Interviewer: The target is an RNase H type-1 domain-containing protein from Arabidopsis: MWRLWRSRNQLVFQHQNLSWQSTLKRAKDDVQEWENAQEYIQSLNHYTVREGCNNRESTHQKWEQPPMGWIKCNYDGSFNYRTQQTNSGWLIRDDKGFYKGAAQAVGGTMNNALDSELQALVMAMQHTWSQGYRKVIFEGDSKQVEELLNRKQMHFGAFNWIREAWSWRKRFEEVIFSWTPRTNNQPADMLAKSHLPQDTSFIYHYFVPNFITNALHCNHY

The starting minibinder is: NFSEKRVEEILELYAEMLLSNAKEELRAGSSYEEIERILQDMIDGWVKEFAKEVSDEEQIERPYETLEEIKAEIMEIVKLVLERR

Co-folded model of the target and the binder:
């Protein structure tokens, strides 16, 4: 059964047009892209380090600005156990730590908090892309989301969200999925949990909303 | 259990994830052996989670074999890149 759905009647043919084979063929044809600049890697090293996660979990008390030419988008989802209602919040700061905007959105009804976090990430990706940003660090306070997006773990109940996030990742020039402790993600958490006006499904905050001002000062780098 | 179409979608996503990880490790200066180990850890983790979703371990072997083929193809690319350095 399994061999048949890889491509019917293609058990021995190596040049079959399966989607993953096409992806690998393109990668082989474009080996030059694989040799990208060493400078890029070193400026982002602490976000992409493959060693134990202890350094990322350690006691950094302050939000860190992204490298030059990048923006950082902090995001969070909220989940109401009684109503199963979700909301999403995110904010954007540039490579000098300056506020570039924030948003709140009403989410769908979900069955768990993990889905609310992934929904918030996908909404944040869509919004940052629409604003013209192409090199983005998406930073949240769910270690499970970071592990799922960075291929350290898989949870098939979340497959559709992971697939959607990766589909949006491909539209960007570069994306990093990062984790931070909740204490360093307070502005996004407050945005996700704050009340939206009646009949409002989306708010863009051009100016810093008053209710996150103190949290942004505490996040100041 | 997963449909044939769903398994193809899963394999497509993981091929992209494995490729992306190999690229990131090459940019970080990782060796051929370090990269292969990282990709294998991803595949092993995937298999552990996939096994929770199927009722029969036979249904695991085919996707696992495909992921190993994908890894082998990626490691050929890694080898070509490292030979050019």
């Amino acid at each position: 059964m399994w061999r048949l759905w890889r491509s019917r009647n293609q058990l021995v043919f190596q040049h079959q047009n399966l989607s993953w084979q096409s992806t690998l063929k393109r990668a082989k044809d474009d080996v030059q892209e694989w040799e990208n600049a060493q400078e890029y890697i070193q400026s982002l090293n602490h976000y992409t380090v493959r060693e134990g996660c202890n350094n990322r979990e350690s006691t950094h008390q302050k939000w860190e600005q992204p490298p030059m030419g990048w923006i950082k988008c902090n995001y969070d989802g909220s989940f109401n156990y009684r109503t199963q209602q979700t909301n999403s919040g995110w904010l954007i700061r540039d490579d000098k730590g300056f506020y570039k905007g924030a948003a709140q959105a009403v989410g769908g009804t979900m069955n768990n908090a993990l889905d609310s976090e992934l929904q918030a990430l996908v909404m944040a990706m869509q919004h940052t892309w629409s604003q013209g940003y192409r090199k983005v660090i998406f930073e949240g306070d769910s270690k499970q989301v970071e592990e799922l997006l960075n291929r350290k773990q898989m949870h098939f109940g979340a497959f559709n969200w992971i697939r959607e996030a990766w589909s949006w990742r491909k539209r960007f020039e570069e994306v990093i999925f990062s984790w931070t402790p909740r204490t360093n993600n307070q502005p996004a958490d407050m945005l996700a949990k704050s009340h939206l006006p009646q009949d409002t499904s989306f708010i863009y905050h051009y100016f810093v909303p008053n209710f996150i001002t103190n949290a942004l000062h505490c996040n100041h780098y | 259990n997963f449909s044939e179409k769903r398994v193809e979608e899963i394999l497509e996503l993981y091929a992209e994830m494995l490729l992306s990880n190999a690229k990131e490790e090459l940019r970080a200066g990782s060796s051929y052996e370090e990269i292969e180990r990282i990709l294998q850890d991803m595949i092993d983790g995937w298999v552990k989670e996939f096994a929770k979703e199927v009722s029969d371990e036979e249904q695991i072997e085919r996707p696992y074999e495909t992921l190993e083929e994908i890894k082998a193809e990626i490691m050929e690319i890694v080898k070509l890149v490292l030979e050019r350095r």

Every structure and binding effect discussed here is predicted by computer, not measured in a laboratory.

What does the binder mutation Glu24Val do?

Designer: Computed binding holds about level. In helix 1, Glu24 forms salt bridges with target Arg151 and Arg169, whereas valine rests against target Thr48. Those bridges seem dispensable here. The starting design remains the template, the best design so far, on which each mutant is built.

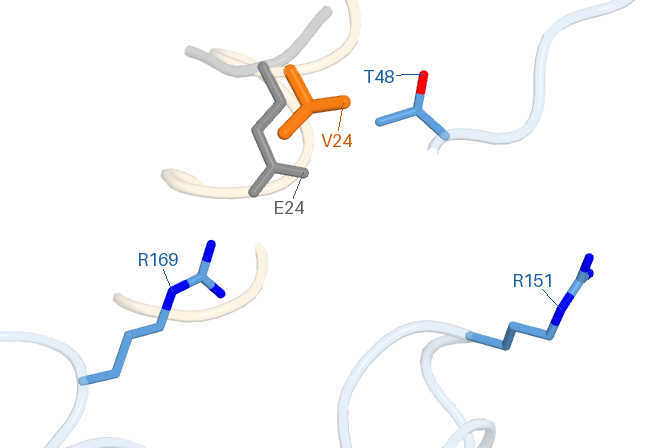
Glu24Val, with the old side chain in gray, the new one in orange, and target Thr48, Arg151 and Arg169 in blue. These views use one predicted model apiece and draw its polar contacts as dashes; the text follows the consensus of the predictions, so the two can differ.

Interviewer: What about Val78Asp?

Designer: Predicted affinity is far lower, and the mutant has no reliable placement on the target. Val78 only grazes target Trp34, so contacts explain little. A charge at this hydrophobic helix 3 position may disturb the binder's own fold.

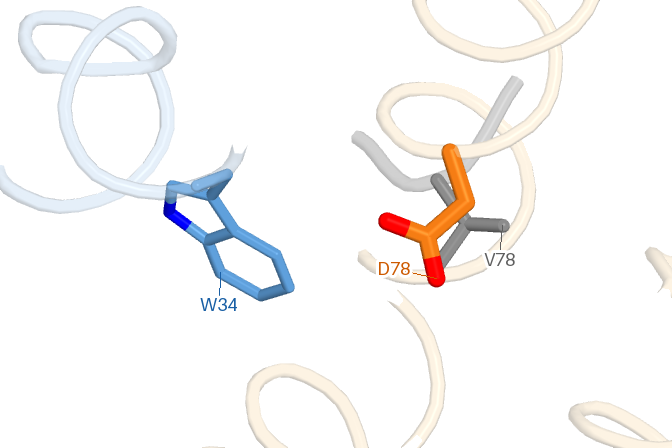
Val78Asp overlaid on the template's pose, near target Trp34.

Interviewer: And Lys23Phe with Glu69Asp?

Designer: Computed binding goes down sharply. In the template, Lys23 of helix 1 lies against target Trp34, and Glu69 of helix 3 pairs with target Arg6. The mutant's position is uncertain, and neither mutation can be blamed alone.

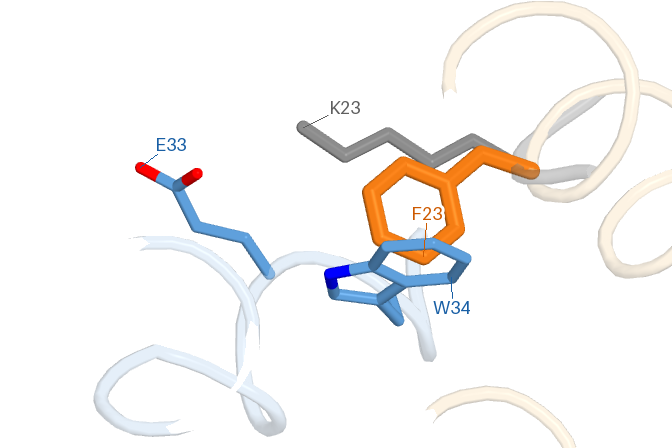
Lys23Phe superimposed on the template's pose, with target Glu33 and Trp34.

Interviewer: How does Arg6Asn in the binder fare?

Designer: It is predicted to diminish binding. The arginine, early in helix 1, leans on target Phe159 and hydrogen-bonds to target Asn160. Asparagine keeps no consistent contact, perhaps for lack of reach, and the binder shifts.

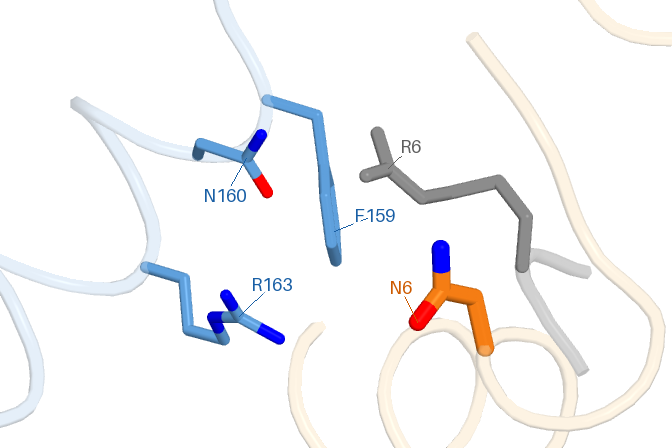
Arg6Asn beside target Phe159, Asn160 and Arg163.

Interviewer: What happens with Glu4Leu and Arg27Pro?

Designer: Predicted affinity is much lower, with no trustworthy bound arrangement. Glu4 originally touches target Trp5, while Arg27 meets target Asn36, Tyr40 and Ile41 and forms a salt bridge with target Glu174. Proline may distort the end of helix 1, though its effect is not isolated.

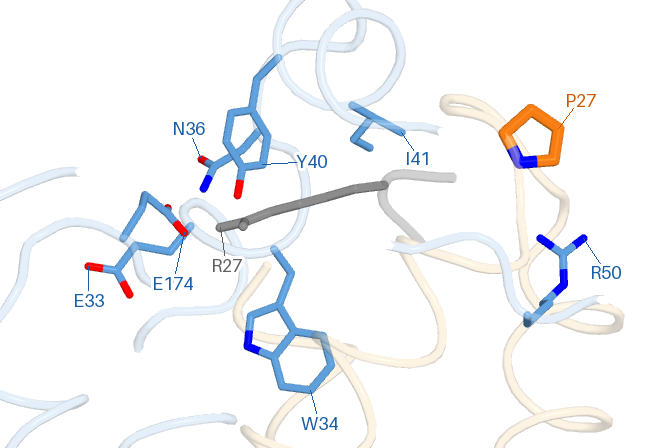
Arg27Pro overlaid on the template's pose, with target Asn36, Tyr40, Ile41 and Glu174.

Interviewer: And Ile10Phe with Arg62Phe?

Designer: Computed binding goes down. In helix 1, Phe10 keeps isoleucine's partners, target Phe156 and Phe159. In helix 3, position 62 leaves target Trp2 and merely brushes target Met154. The binder moves, its Arg6 no longer resting on target Phe159 nor its Met17 on target Arg151, so the new rings may fit poorly.

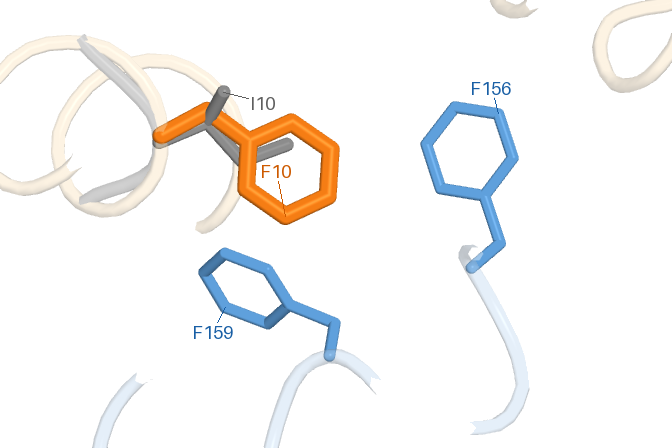
Ile10Phe with target Phe156 and Phe159.

Interviewer: What does Glu4Val do alone?

Designer: Predicted affinity is lower. Glu4 sits against target Trp5, but the mutant's placement is too uncertain to assign contacts. Valine may suit the start of a helix less well than glutamate.

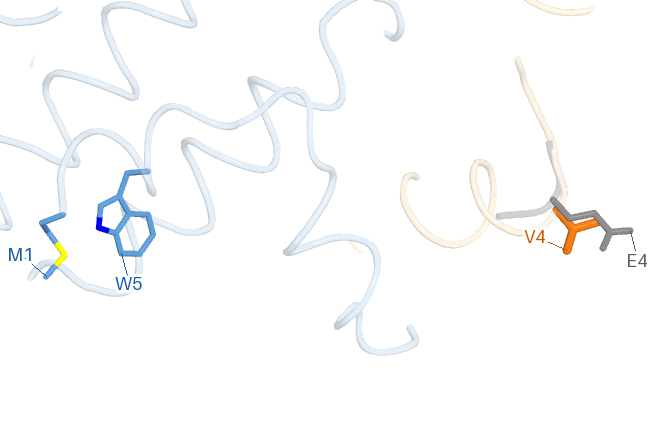
Glu4Val with target Met1 and Trp5.

Interviewer: How about Glu12Asp with Pro63Val?

Designer: Computed binding goes up greatly, and this mutant becomes the template. In helix 1, Glu12 hydrogen-bonds to target Ser19. The shorter aspartate still touches that serine but bonds to the backbone of target Trp20, possibly a firmer anchor. Position 63 has no stable target contact either way, though removing proline may steady helix 3. Either mutation could be responsible.

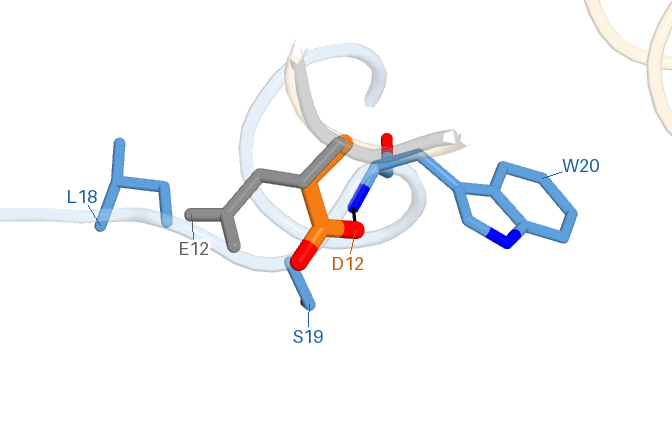
Glu12Asp beside target Leu18, Ser19 and Trp20.

Interviewer: What comes of Arg27His, Ala28Phe and Ile77Trp?

Designer: Together they are predicted to diminish binding severely. At the end of helix 1, His27 keeps target Gln38 and adds Gln42, while Phe28 reaches target Asn45 and Arg50 where alanine only skims Tyr40. In helix 3, however, Trp77 retains just Lys28 of isoleucine's target partners Ala27, Lys28 and Trp34. Binder Leu19 and Ala22 also lose target Trp34, and that disruption may outweigh the gains.

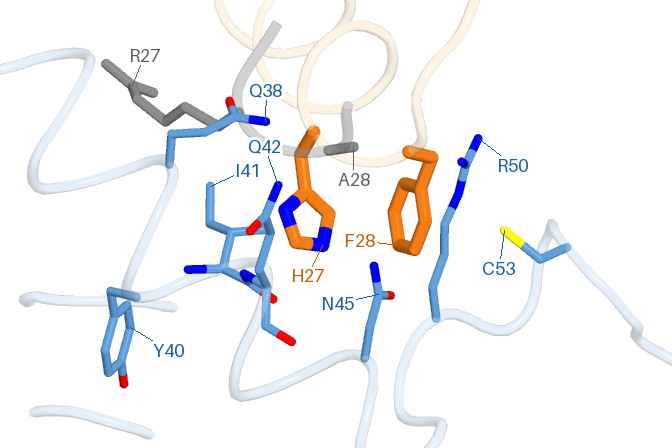
Arg27His and Ala28Phe, with target Gln38, Tyr40, Gln42, Asn45 and Arg50.

Interviewer: And Asp12His with Glu49Phe?

Designer: Predicted affinity is lower. His12 touches target Leu18 and Ser19 and hydrogen-bonds to target Thr23, but the bond to the target's Trp20 backbone disappears. In helix 2, position 49 goes from grazing target Met154 and Phe156 to resting on Gln153 and Met154. The lost backbone bond may matter more than the added contacts.

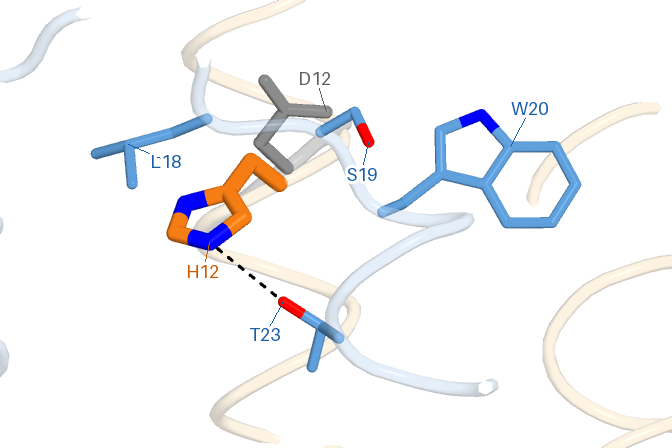
Asp12His among target Leu18, Ser19, Trp20 and Thr23.

Interviewer: What about Leu19Ala with Phe50Asp?

Designer: Computed binding goes down steeply, and no dependable pose emerges. Leu19 in helix 1 nestles among target Thr23, Leu24, Ala27 and Trp34, and Phe50 in helix 2 meets target Phe156. Shrinking one and charging the other probably strips hydrophobic contact from both patches.

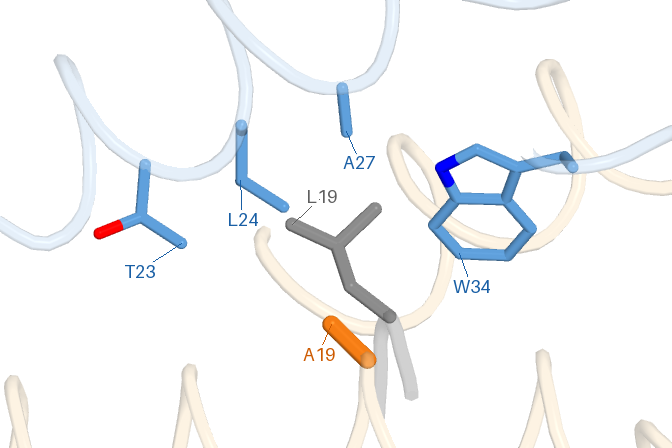
Leu19Ala placed on the template's pose, with target Thr23, Leu24, Ala27 and Trp34.

Interviewer: How do Arg6Leu and Asp12Ser fare together?

Designer: Predicted affinity is far lower. Leu6 still touches target Phe159 and removes a positive charge near target Arg163, but cannot make arginine's hydrogen bond to target Asn160. Ser12 hardly reaches target Ser19 and Trp20, giving up the backbone bond. Both polar anchors may count, as the earlier mutants suggest.

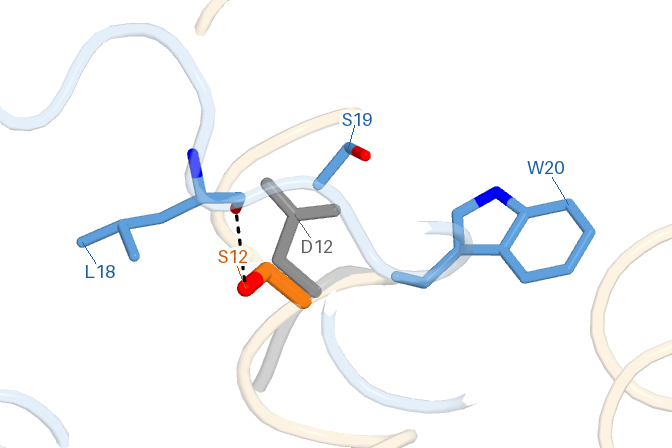
Asp12Ser near target Leu18, Ser19 and Trp20.

Interviewer: What does Met17Phe do?

Designer: It is predicted to boost binding, and joins the template. Midway along helix 1, methionine contacts target Arg151 and Trp166, while phenylalanine contacts Lys152 and Trp166. A rigid ring may fit better against the tryptophan. Polar contacts rearrange too: binder Asn21 and Glu24 engage target Lys152, while binder Ser20 and Glu24 lose bonds to target Arg151, and Ser20 also to target Arg169.

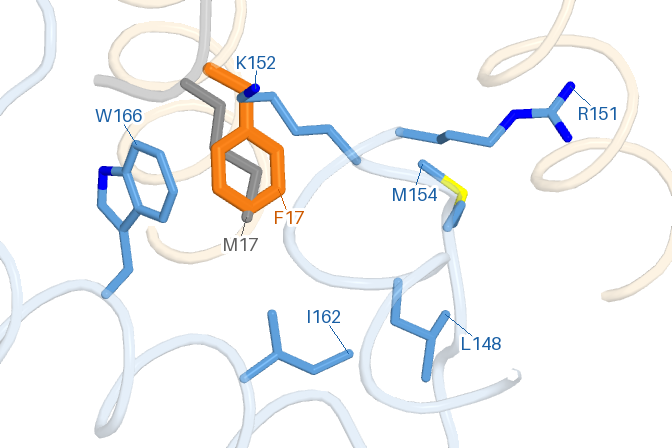
Met17Phe with target Arg151, Lys152, Met154, Ile162 and Trp166.

Interviewer: And Glu73Ile?

Designer: Predicted affinity is essentially unchanged, so the template stays. This helix 3 position touches target Leu24 either way. Isoleucine forfeits a salt bridge to target Lys28, apparently at little net cost.

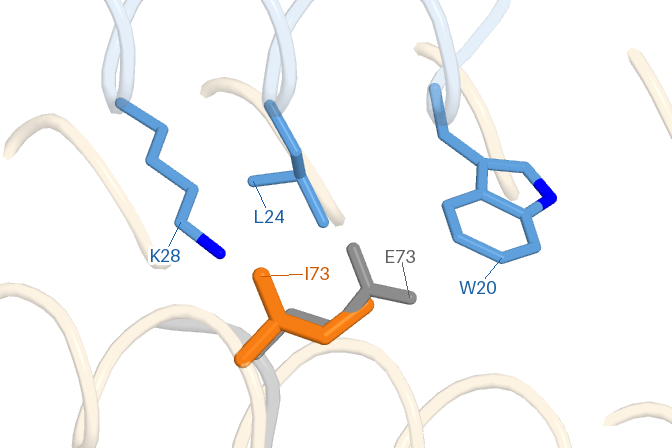
Glu73Ile beside target Trp20, Leu24 and Lys28.

Interviewer: What about Asn21Gln with Trp46Tyr?

Designer: Computed binding goes up, and both enter the template. Gln21 in helix 1 preserves a hydrogen bond to target Lys152. Tyr46 in helix 2 bonds to that lysine's backbone, as tryptophan does, but loses target Met154. Binder Leu13 picks up that methionine, while some other contacts lapse. These exchanges do not clearly explain the gain.

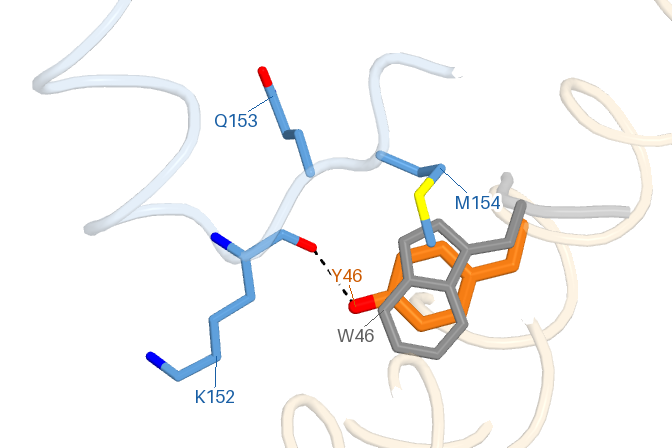
Trp46Tyr with target Lys152, Gln153 and Met154.

Interviewer: And Tyr14Leu, Ser20Glu and Glu73Ile together?

Designer: Predicted affinity is higher, making this the template. In helix 1, Leu14 only brushes target Met154 and Phe156, where tyrosine rests on the methionine. Ser20 touches target Lys152 and Trp166, whereas Glu20 lies along target Arg151, Trp166 and Arg169, forming a salt bridge with the last. Ile73 keeps target Leu24, and binder Glu16 switches its hydrogen bond from target Thr23 to Trp166. An acid plausibly suits this basic patch, but no mutant isolates it.

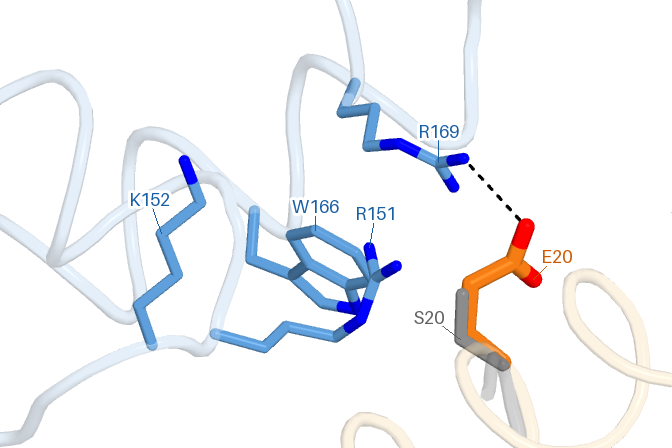
Ser20Glu among target Arg151, Lys152, Trp166 and Arg169.

Interviewer: Which design is best overall?

Designer: This last template, whose predicted affinity is far higher than the starting design's and whose modelled interface is confident. It carries Glu12Asp, Tyr14Leu, Met17Phe, Ser20Glu, Asn21Gln, Trp46Tyr, Pro63Val and Glu73Ile.

Its sequence is: NFSEKRVEEILDLLAEFLLEQAKEELRAGSSYEEIERILQDMIDGYVKEFAKEVSDEEQIERVYETLEEIKAIIMEIVKLVLERR

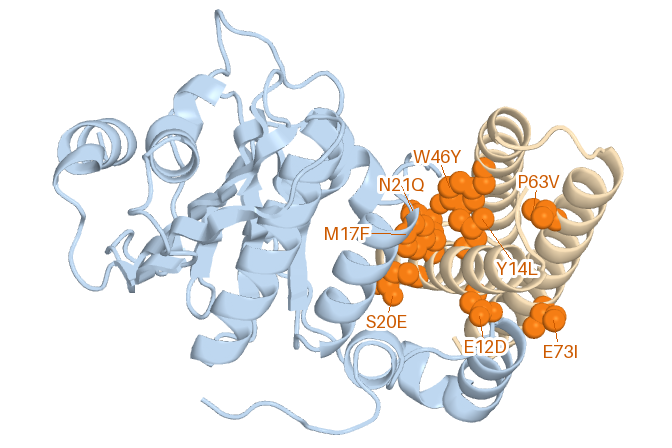
The whole final complex, with the target in pale blue, the binder in pale orange and side chains that differ from the start as orange spheres.

Interviewer: What does this target want from a binder?

Designer: The predictions favor hydrophobic cover on two patches. Binder Leu19, Ile70, Ile74 and Ile77 cover the one formed by target Trp20, Leu24, Ala27 and Trp34. Binder Ile10, Leu13, Phe17 and Phe50 cover target Phe156, Phe159 and Trp166, and the aromatic ring at 17 is the only gain traced to a single mutation.

Around these, they favor polar side chains of the right reach: binder Arg6 for target Asn160, Asp12 for the target's Trp20 backbone, and Gln21 and Tyr46 for the target loop around Arg151. Glutamates at binder positions 9, 16 and 20 complement target Arg163, Lys170 and Arg169, while the salt bridges from binder positions 24 and 73 appear optional.

They disfavor valine at binder position 4, asparagine at 6 and aspartate at 78. Combined mutants also caution against proline in helix 1, histidine or serine at 12, bulky rings at 10, 23, 62 or 77, and shrinking or charging the hydrophobic residues at 19 and 50.